This handout follows one nanobody as it is altered, step by step, against a KaiB domain-containing protein from Cyanobacteriota. KaiB itself is best known as a component of the cyanobacterial circadian clock.

Target sequence: MGKDWQFEVYFLPDSRYGGRGMLQELRKLLQQRLGENYELMEIDVGAAPEQAEANRVVAIPTLIRRRPLPECRYLGAIDAAKLDCLLELPTQELQ

Starting nanobody: QVQLVEYGGGSVQAGGYLRLSCVASGSDFSPLYLGWYRQAPGKERELVASITFFGRTKYADSVKGRFTISRDNAKNTVYLQMNSLKPEDTAVYYCAAAAYGGGTYDYWGQGTQVTVSS

Structure prediction before any mutation:
Amino acid sequence: MGKDWQFEVYFLPDSRYGGRGMLQELRKLLQQRLGENYELMEIDVGAAPEQAEANRVVAIPTLIRRRPLPECRYLGAIDAAKLDCLLELPTQELQ
Amino acid sequence: QVQLVEYGGGSVQAGGYLRLSCVASGSDFSPLYLGWYRQAPGKERELVASITFFGRTKYADSVKGRFTISRDNAKNTVYLQMNSLKPEDTAVYYCAAAAYGGGTYDYWGQGTQVTVSS
């Protein structure tokens, strides 16, 4: 049985908006909201540029929600308010 | 939303040099694909140079060996060093950022005039 929530975040470790600090905050926020019911794939676009191109990532940071469907993506620095917007789905479908 | 602002345009004699810069402002993200385009009066806009976040560059044949594109990802800034300028380099130069895999550019600056006199 897989996790209900699946995300990918495209980042550069030393970037102003999408670096290590943003990843640390994103991991904390996801844990606080979803416990262990999520997977987060962290893609360093410097290390995997072909994966970023294949997914049409043209700026960092980019957060893609792969599950639940439909897929959606957010461009820009991730904070609690922005993550909560991405998590807004009919709660009965998620509980 | 995203603004791209060009700096460094001006007038110079043939054989001279200029350095253009372009700063992304009003955004909380860093574009991965950046480029410089130019448009002379009565001509179509043409690519001058492009650069990816990993440093891969492309140049128009007419500027190879004379122009160098570079970027500072921490500052959201792209540069165009223009050496050995010729009158045919006279144009409005635009900074651009791509939204899709290098095929099209969705964000454009207002442009900066470069004039090269003989």

The site on the target is mostly loop. Its centre is a nonpolar stretch, V57, V58, A59 and I60, with Y17 close by. L12, V45 and G46 form a second greasy patch, E53 and R56 add charge, and L75, G76, A77 and K82 complete the surface.

The starting nanobody leans on its first loop. Its D28 bonds with target A77 and pairs with K82, F29 rests on A59 and L75, and L32 covers V45 and the V57–I60 stretch. From the second loop, F53 reaches L12. Nanobody residues are numbered straight along the chain.

All structures here are models, and every verdict on binding is a prediction drawn from a score computed on the modelled interface, not a measurement.

**Step 1: S30L and G101H**

S30, in the nanobody's first loop, touches target I60 and shares a backbone hydrogen bond with it. G101, in the third loop, just grazes target E53. Is the substitution pair S30L and G101H predicted to be harmful or helpful to the complex with the target?

Result: Helpful, by prediction, and both substitutions carry forward. L30 keeps the backbone bond and now rests on target Y17 as well as I60, while H101 sits against target R56. Leucine's larger nonpolar side chain probably suits this greasy spot better than serine, though the two changes are not separated.

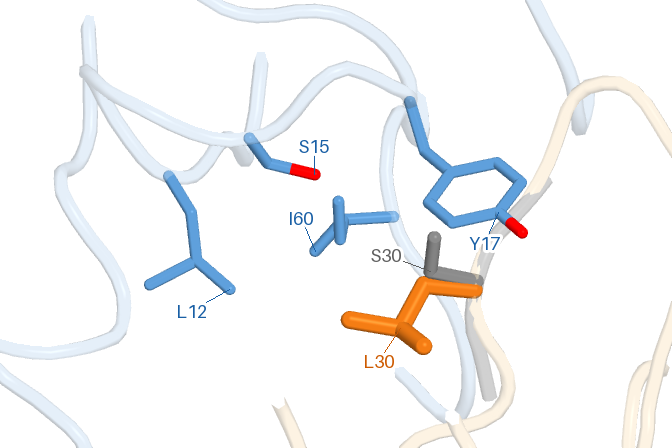
S30L in close-up, with the old side chain gray, the new one orange, and target residues L12, S15, Y17 and I60 blue. Dashes in these pictures mark polar contacts in a single prediction; some don't hold up in repeat predictions, and the text doesn't count them.

**Step 2: F29W and L32M**

F29 rests on target A59 and L75. L32 covers target V57, V58, A59 and I60, and its backbone bonds with V58. Assess whether changing both is predicted to damage binding to the target.

Result: It does; predicted binding suffers, and the best design so far stays as it was. The model no longer places either new residue reliably, so there are no contacts to compare. One possible reason is that tryptophan is bulkier than the phenylalanine it replaces.

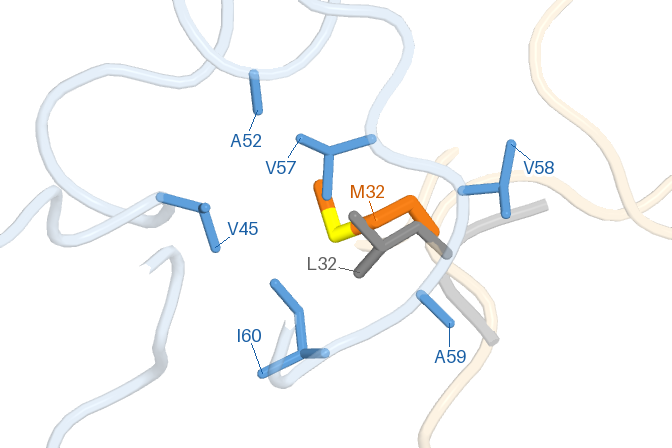
L32M in close-up, with target residues V45, A52, V57, V58, A59 and I60.

**Step 3: L30Y and A99F**

L30 touches target Y17 and I60 and bonds through its backbone with I60. A99, in the third loop, grazes target V58 and L75. Does this pair weaken the predicted interaction between the binder and the target?

Result: Yes, it weakens the predicted interaction by a large margin, and neither change is kept. The model again gives no dependable placement. Both new side chains are larger than the old ones, so crowding is a plausible cause, but the blame cannot be divided.

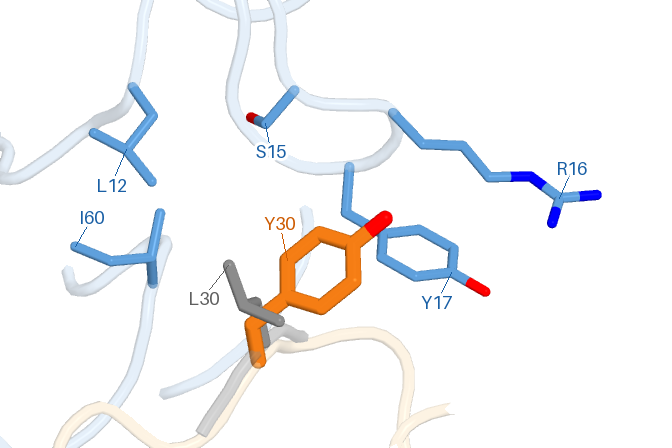
L30Y in close-up, with target residues L12, S15, R16, Y17 and I60.

**Step 4: F54L**

F54, in the second loop, lies against target V45 and P49. Consider F54L alone. Does it raise, lower, or preserve predicted binding to the target?

Result: Raises it, by prediction, and F54L carries forward. Yet L54 itself has no lasting contact with the target. The gains appear in the third loop, where A99 now touches target R56 and V58, and D106 forms a salt bridge with target R56. The nanobody's own R56 loses its salt bridge with target E53. The contacts do not show why a change at position 54 brings this about.

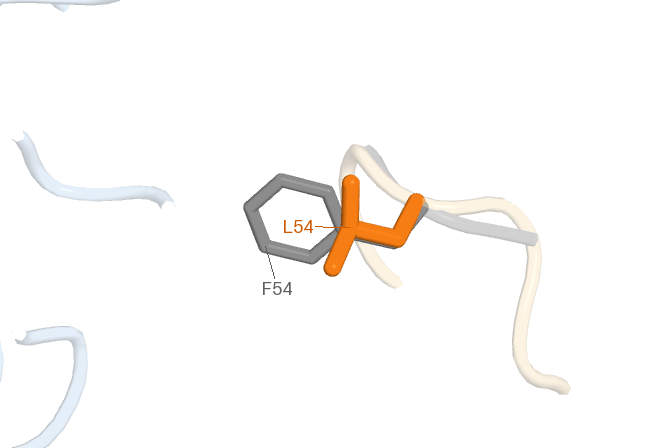
F54L in close-up, the old binder laid onto the new pose, with no target residue close enough to be drawn.

**Step 5: A98E and Y107T**

A98 lightly brushes target V58, and Y107 rests on the same residue; both belong to the third loop. If this variant were made, would it be expected to lose grip on the target?

Result: Yes, its grip is predicted to loosen, so the best design so far stands. E98 still only brushes V58, and T107 has no steady contact. A99 loses target R56 and V58, and Y100 loses target E53. A charged glutamate beside nonpolar V58 is a likely poor match, but the pair is tested only together.

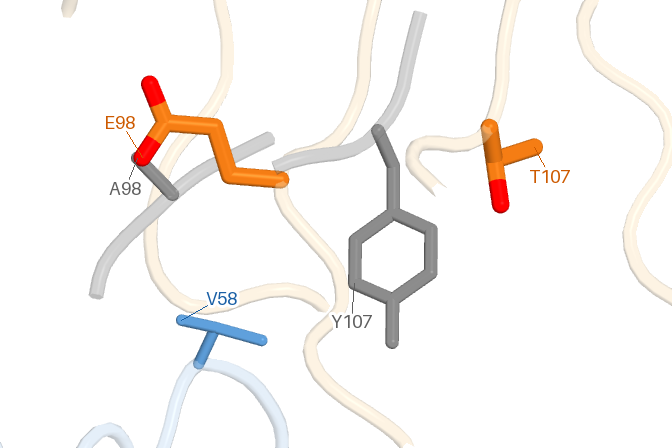
A98E and Y107T in close-up, with target residue V58.

**Step 6: L30V and Y107F**

L30 holds target Y17 and I60, and Y107 rests on target V58. Is this pair of substitutions predicted to be harmful or helpful to the complex?

Result: Harmful, by prediction, and neither is kept. V30 retains I60 and the backbone bond but loses Y17, perhaps because valine is shorter than leucine. F107 has no steady contact, and the salt bridge between D106 and target R56 disappears. Which substitution matters more is unknown.

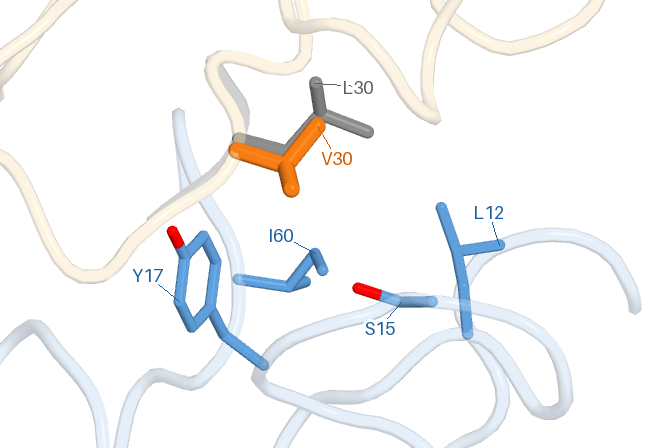
L30V in close-up, with target residues L12, S15, Y17 and I60.

**Step 7: S27N and D28W**

S27 grazes target Y17. D28 lies on target G76 and A77, and its side chain hydrogen-bonds to the backbone of A77. Assess whether replacing both is predicted to damage binding.

Result: It does; predicted binding suffers badly, and the best design so far is unchanged. W28 shares a backbone bond with A77 but no longer rests on G76 or A77, and F29 loses L75. Tryptophan is far larger than aspartate, so it may simply fit poorly here. The part played by S27N is not isolated.

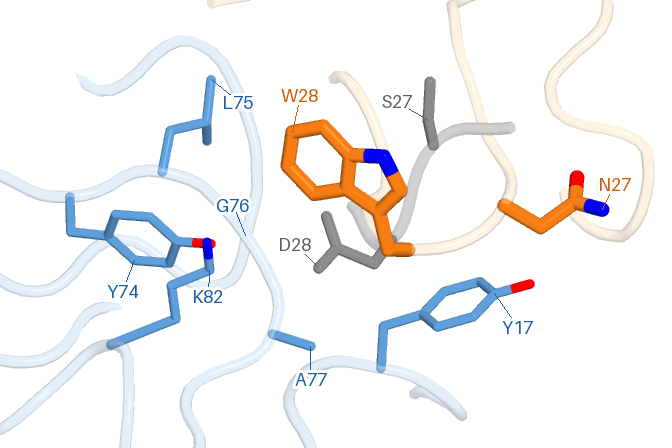
D28W and S27N in close-up, with target residues Y17, Y74, L75, G76, A77 and K82.

**Step 8: L32E and F53V**

L32 covers the target's V57–I60 stretch, and F53 sits against target L12, V45 and G46. Does changing both weaken the predicted interaction between the binder and the target?

Result: Yes, it weakens the predicted interaction greatly, and both are dropped. No reliable placement remains for either residue. Putting glutamate's charge where leucine meets a nonpolar surface is a likely cause, though F53V may contribute.

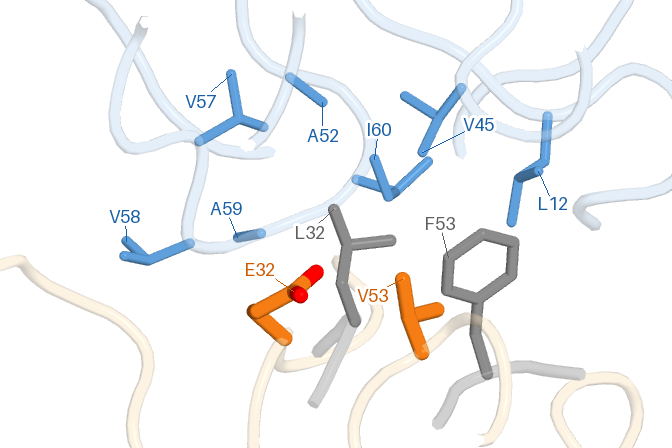
L32E and F53V in close-up, with target residues L12, V45, A52, V57, V58, A59 and I60.

**Step 9: A98G and Y100N**

A98 brushes target V58, and Y100 rests on target E53. Consider the two together. Do they raise, lower, or preserve predicted binding?

Result: They raise it, by prediction, and both carry forward. N100 still rests on E53 and now hydrogen-bonds to it, while G98 brushes V58 much as before. Asparagine's polar amide is a sensible partner for an acidic glutamate, but this step alone cannot say which substitution helps.

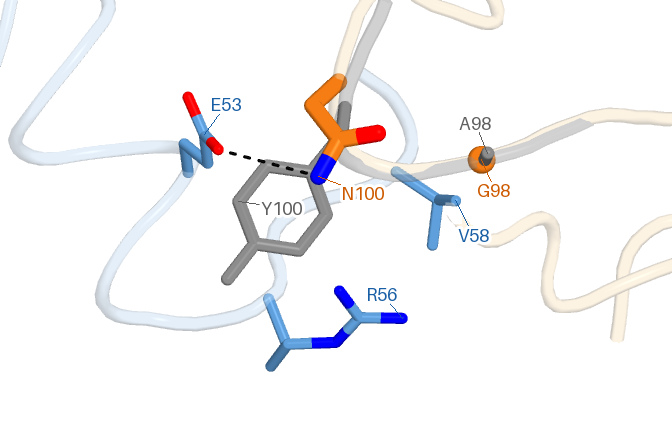
Y100N and A98G in close-up, with target residues E53, R56 and V58.

**Step 10: D28N and P31I**

D28 touches target G76 and A77, bonds with A77 through both backbone and side chain, and forms a salt bridge with K82. P31 grazes target V58 and A59. If this variant were made, would it be expected to lose grip on the target?

Result: No, its predicted grip stays about the same, and the best design so far is retained. N28 keeps the backbone bond with A77 and gains Y17, but gives up the salt bridge. I31 grazes the same two residues as P31. Asparagine is close to aspartate in size, which may be why it is tolerated.

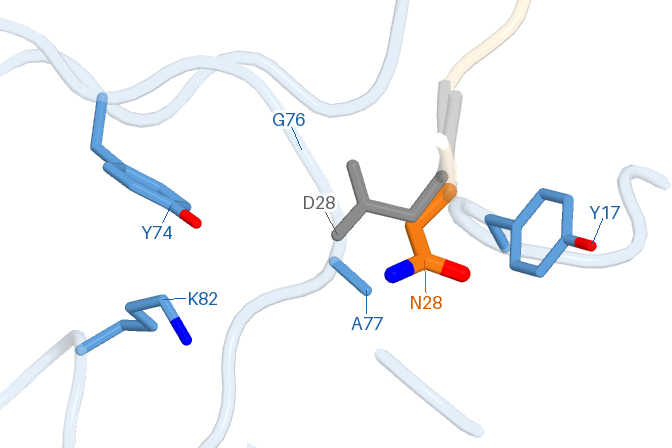
D28N in close-up, with target residues Y17, Y74, G76, A77 and K82.

**Step 11: N100Y and G103R**

N100 hydrogen-bonds to target E53 and rests on it. G103 has no steady contact with the target. Is this pair predicted to be harmful or helpful to the complex?

Result: Harmful, by prediction, and neither is kept. Y100 still rests on E53 but loses the hydrogen bond, which the nanobody's Y33 now makes instead. R103 finds no steady contact. Losing the asparagine amide beside E53 may explain the decline, though G103R is not excluded.

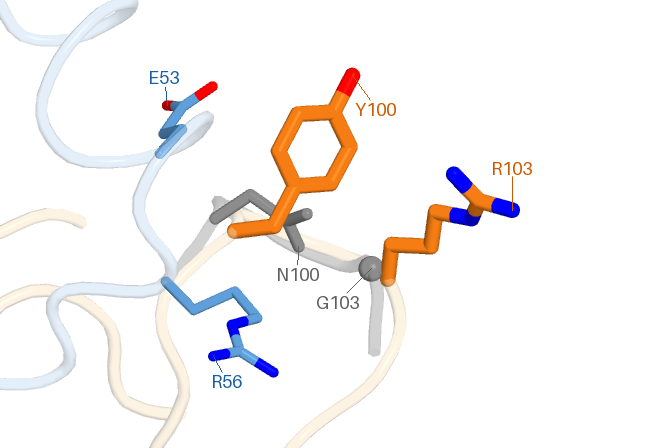
N100Y and G103R in close-up, with target residues E53 and R56.

**Step 12: D28N and N100Y**

D28 holds target G76, A77 and K82, and N100 bonds with target E53. Assess whether this combination is predicted to damage binding.

Result: It does; predicted binding suffers, and the best design so far stands. N28 keeps only G76. Y100 touches E53 and R56, and its side chain bonds to the backbone of E53, so added contact does not rescue the design. As in the previous step, tyrosine at 100 coincides with a loss, perhaps because the amide is missing.

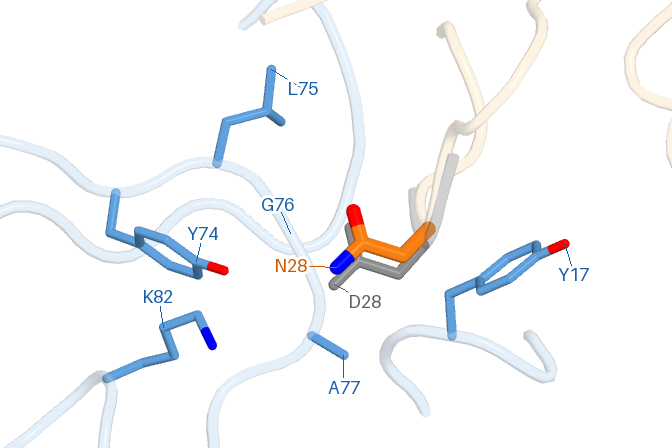
D28N in close-up, with target residues Y17, Y74, L75, G76, A77 and K82.

**Step 13: F29R and L32F**

F29 rests on target A59 and L75, and L32 covers V57, V58, A59 and I60. Does changing both weaken the predicted interaction?

Result: Yes, it weakens the predicted interaction severely, and both are dropped. R29 still touches A59, and its side chain bonds to the backbone of L75. F32 shifts toward target V45, P49 and A52, losing V57 and A59, while N100 loses E53. Phenylalanine's greater bulk may force a rearrangement, but the two effects are not separated.

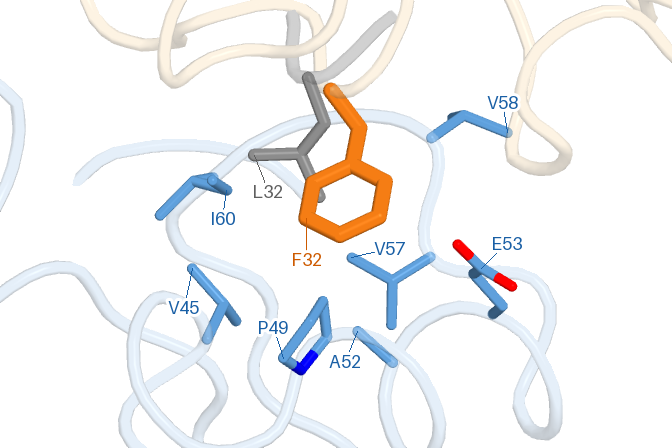
L32F in close-up, with target residues V45, P49, A52, E53, V57, V58 and I60.

**Step 14: L30M and G98I**

L30 rests on target Y17 and I60, and G98 brushes target V58. Consider the pair. Does it raise, lower, or preserve predicted binding?

Result: Lowers it, by prediction, so neither is kept. M30 keeps every contact L30 had, and I98 still only brushes V58. The losses lie elsewhere in the third loop: A99 leaves target R56, and D106 loses both its salt bridge with R56 and its contact with V58. Isoleucine's bulk in place of glycine may disturb that loop.

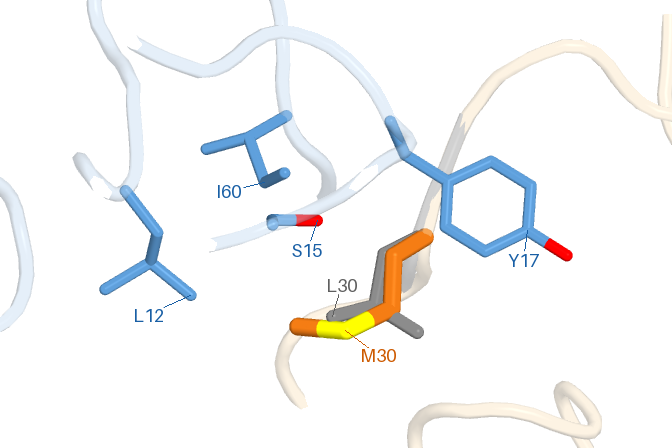
L30M in close-up, with target residues L12, S15, Y17 and I60.

**Step 15: D28N**

Here D28N is tried alone, replacing the residue that pairs with target K82 and bonds with A77. If it were made, would it be expected to lose grip?

Result: No, its predicted grip stays about the same, and D28 remains. N28 touches Y17 and A77 and keeps the backbone bond, while L30 loses Y17. The salt bridge with K82 seems to add little, although the contacts do not show why.

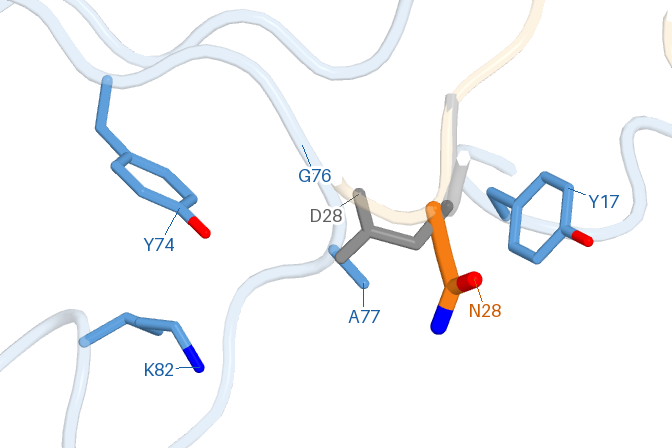
D28N alone in close-up, with target residues Y17, Y74, G76, A77 and K82.

**Step 16: P31I**

P31 grazes target V58 and A59. Is P31I alone predicted to be harmful or helpful to the complex?

Result: Neither; it is predicted to be roughly neutral, and P31 remains. I31 grazes the same two residues, so one nonpolar side chain appears to stand in for another.

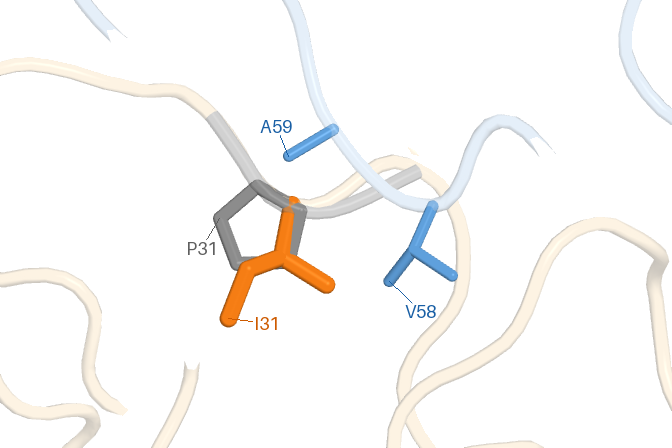
P31I in close-up, with target residues V58 and A59.

**Step 17: F53M and T104Y**

F53 rests on target L12, V45 and G46, and T104 grazes target R56. Assess whether this pair is predicted to damage binding.

Result: It does; predicted binding suffers greatly, and both are dropped. M53 keeps L12 and V45 but loses G46. Y104 gains contact with R56, while N100 loses its hydrogen bond to E53. Methionine lacks phenylalanine's flat aromatic ring, a possible reason, but T104Y may share the blame.

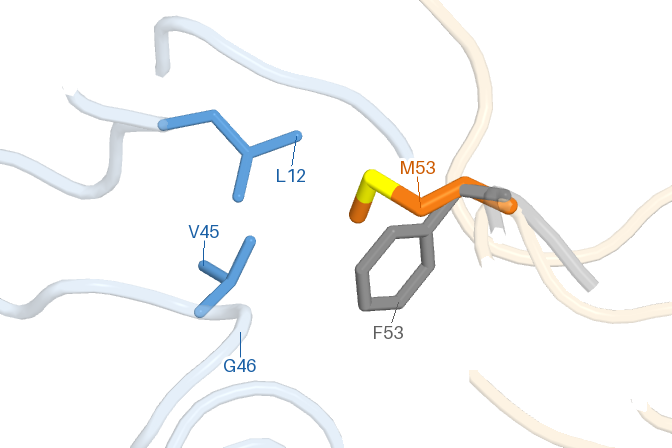
F53M in close-up, with target residues L12, V45 and G46.

**What this target wants**

The overall best is the design from step 9, which carries S30L, G101H, F54L, A98G and Y100N. It is predicted to be far better than the start, with moderate confidence in its modelled interface.

Final nanobody: QVQLVEYGGGSVQAGGYLRLSCVASGSDFLPLYLGWYRQAPGKERELVASITFLGRTKYADSVKGRFTISRDNAKNTVYLQMNSLKPEDTAVYYCAAGANHGGTYDYWGQGTQVTVSS

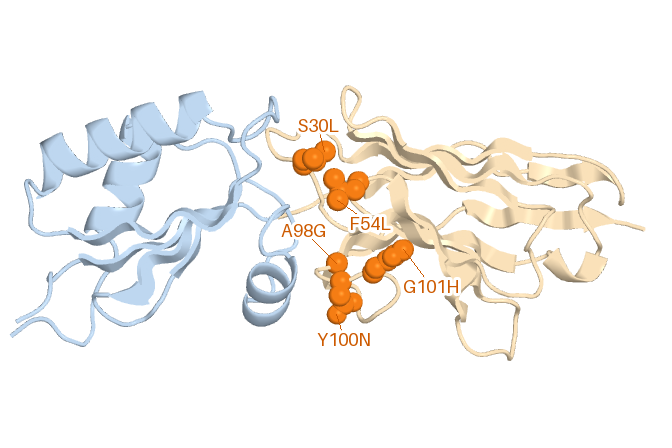
The whole final complex, target pale blue and binder pale orange, with the side chains that differ from the start shown as orange spheres.

The predictions favor a nonpolar first loop against the target's V57–I60 stretch. Position 32 carries much of it: leucine stays, and every variant with methionine, glutamate or phenylalanine there is worse, though always alongside another change. Position 30 favors leucine, which reaches Y17 and I60; tyrosine, valine and methionine all arrive in losing pairs. Phenylalanine at 29 is likewise best left alone. Position 28 accepts aspartate or asparagine, but tryptophan appears in a much poorer pair. Position 31 tolerates proline or isoleucine.

In the second loop, phenylalanine at 53 is favored against L12, V45 and G46, since both pairs that replace it fare far worse. Leucine at 54 helps on its own, without a clear contact to explain it.

In the third loop, asparagine at 100 suits E53. Returning to tyrosine hurts even when paired with D28N, which is neutral alone, so this is one of the better-supported lessons. D106 pairs with R56, and tyrosine at 107 rests on V58; both pairs that alter 107 lose ground. Position 98 seems to prefer something small, with glutamate and isoleucine both appearing in losing pairs. Above all, the predictions warn against charge or extra bulk where the nanobody meets the nonpolar centre, and show that a new contact does not guarantee a better design.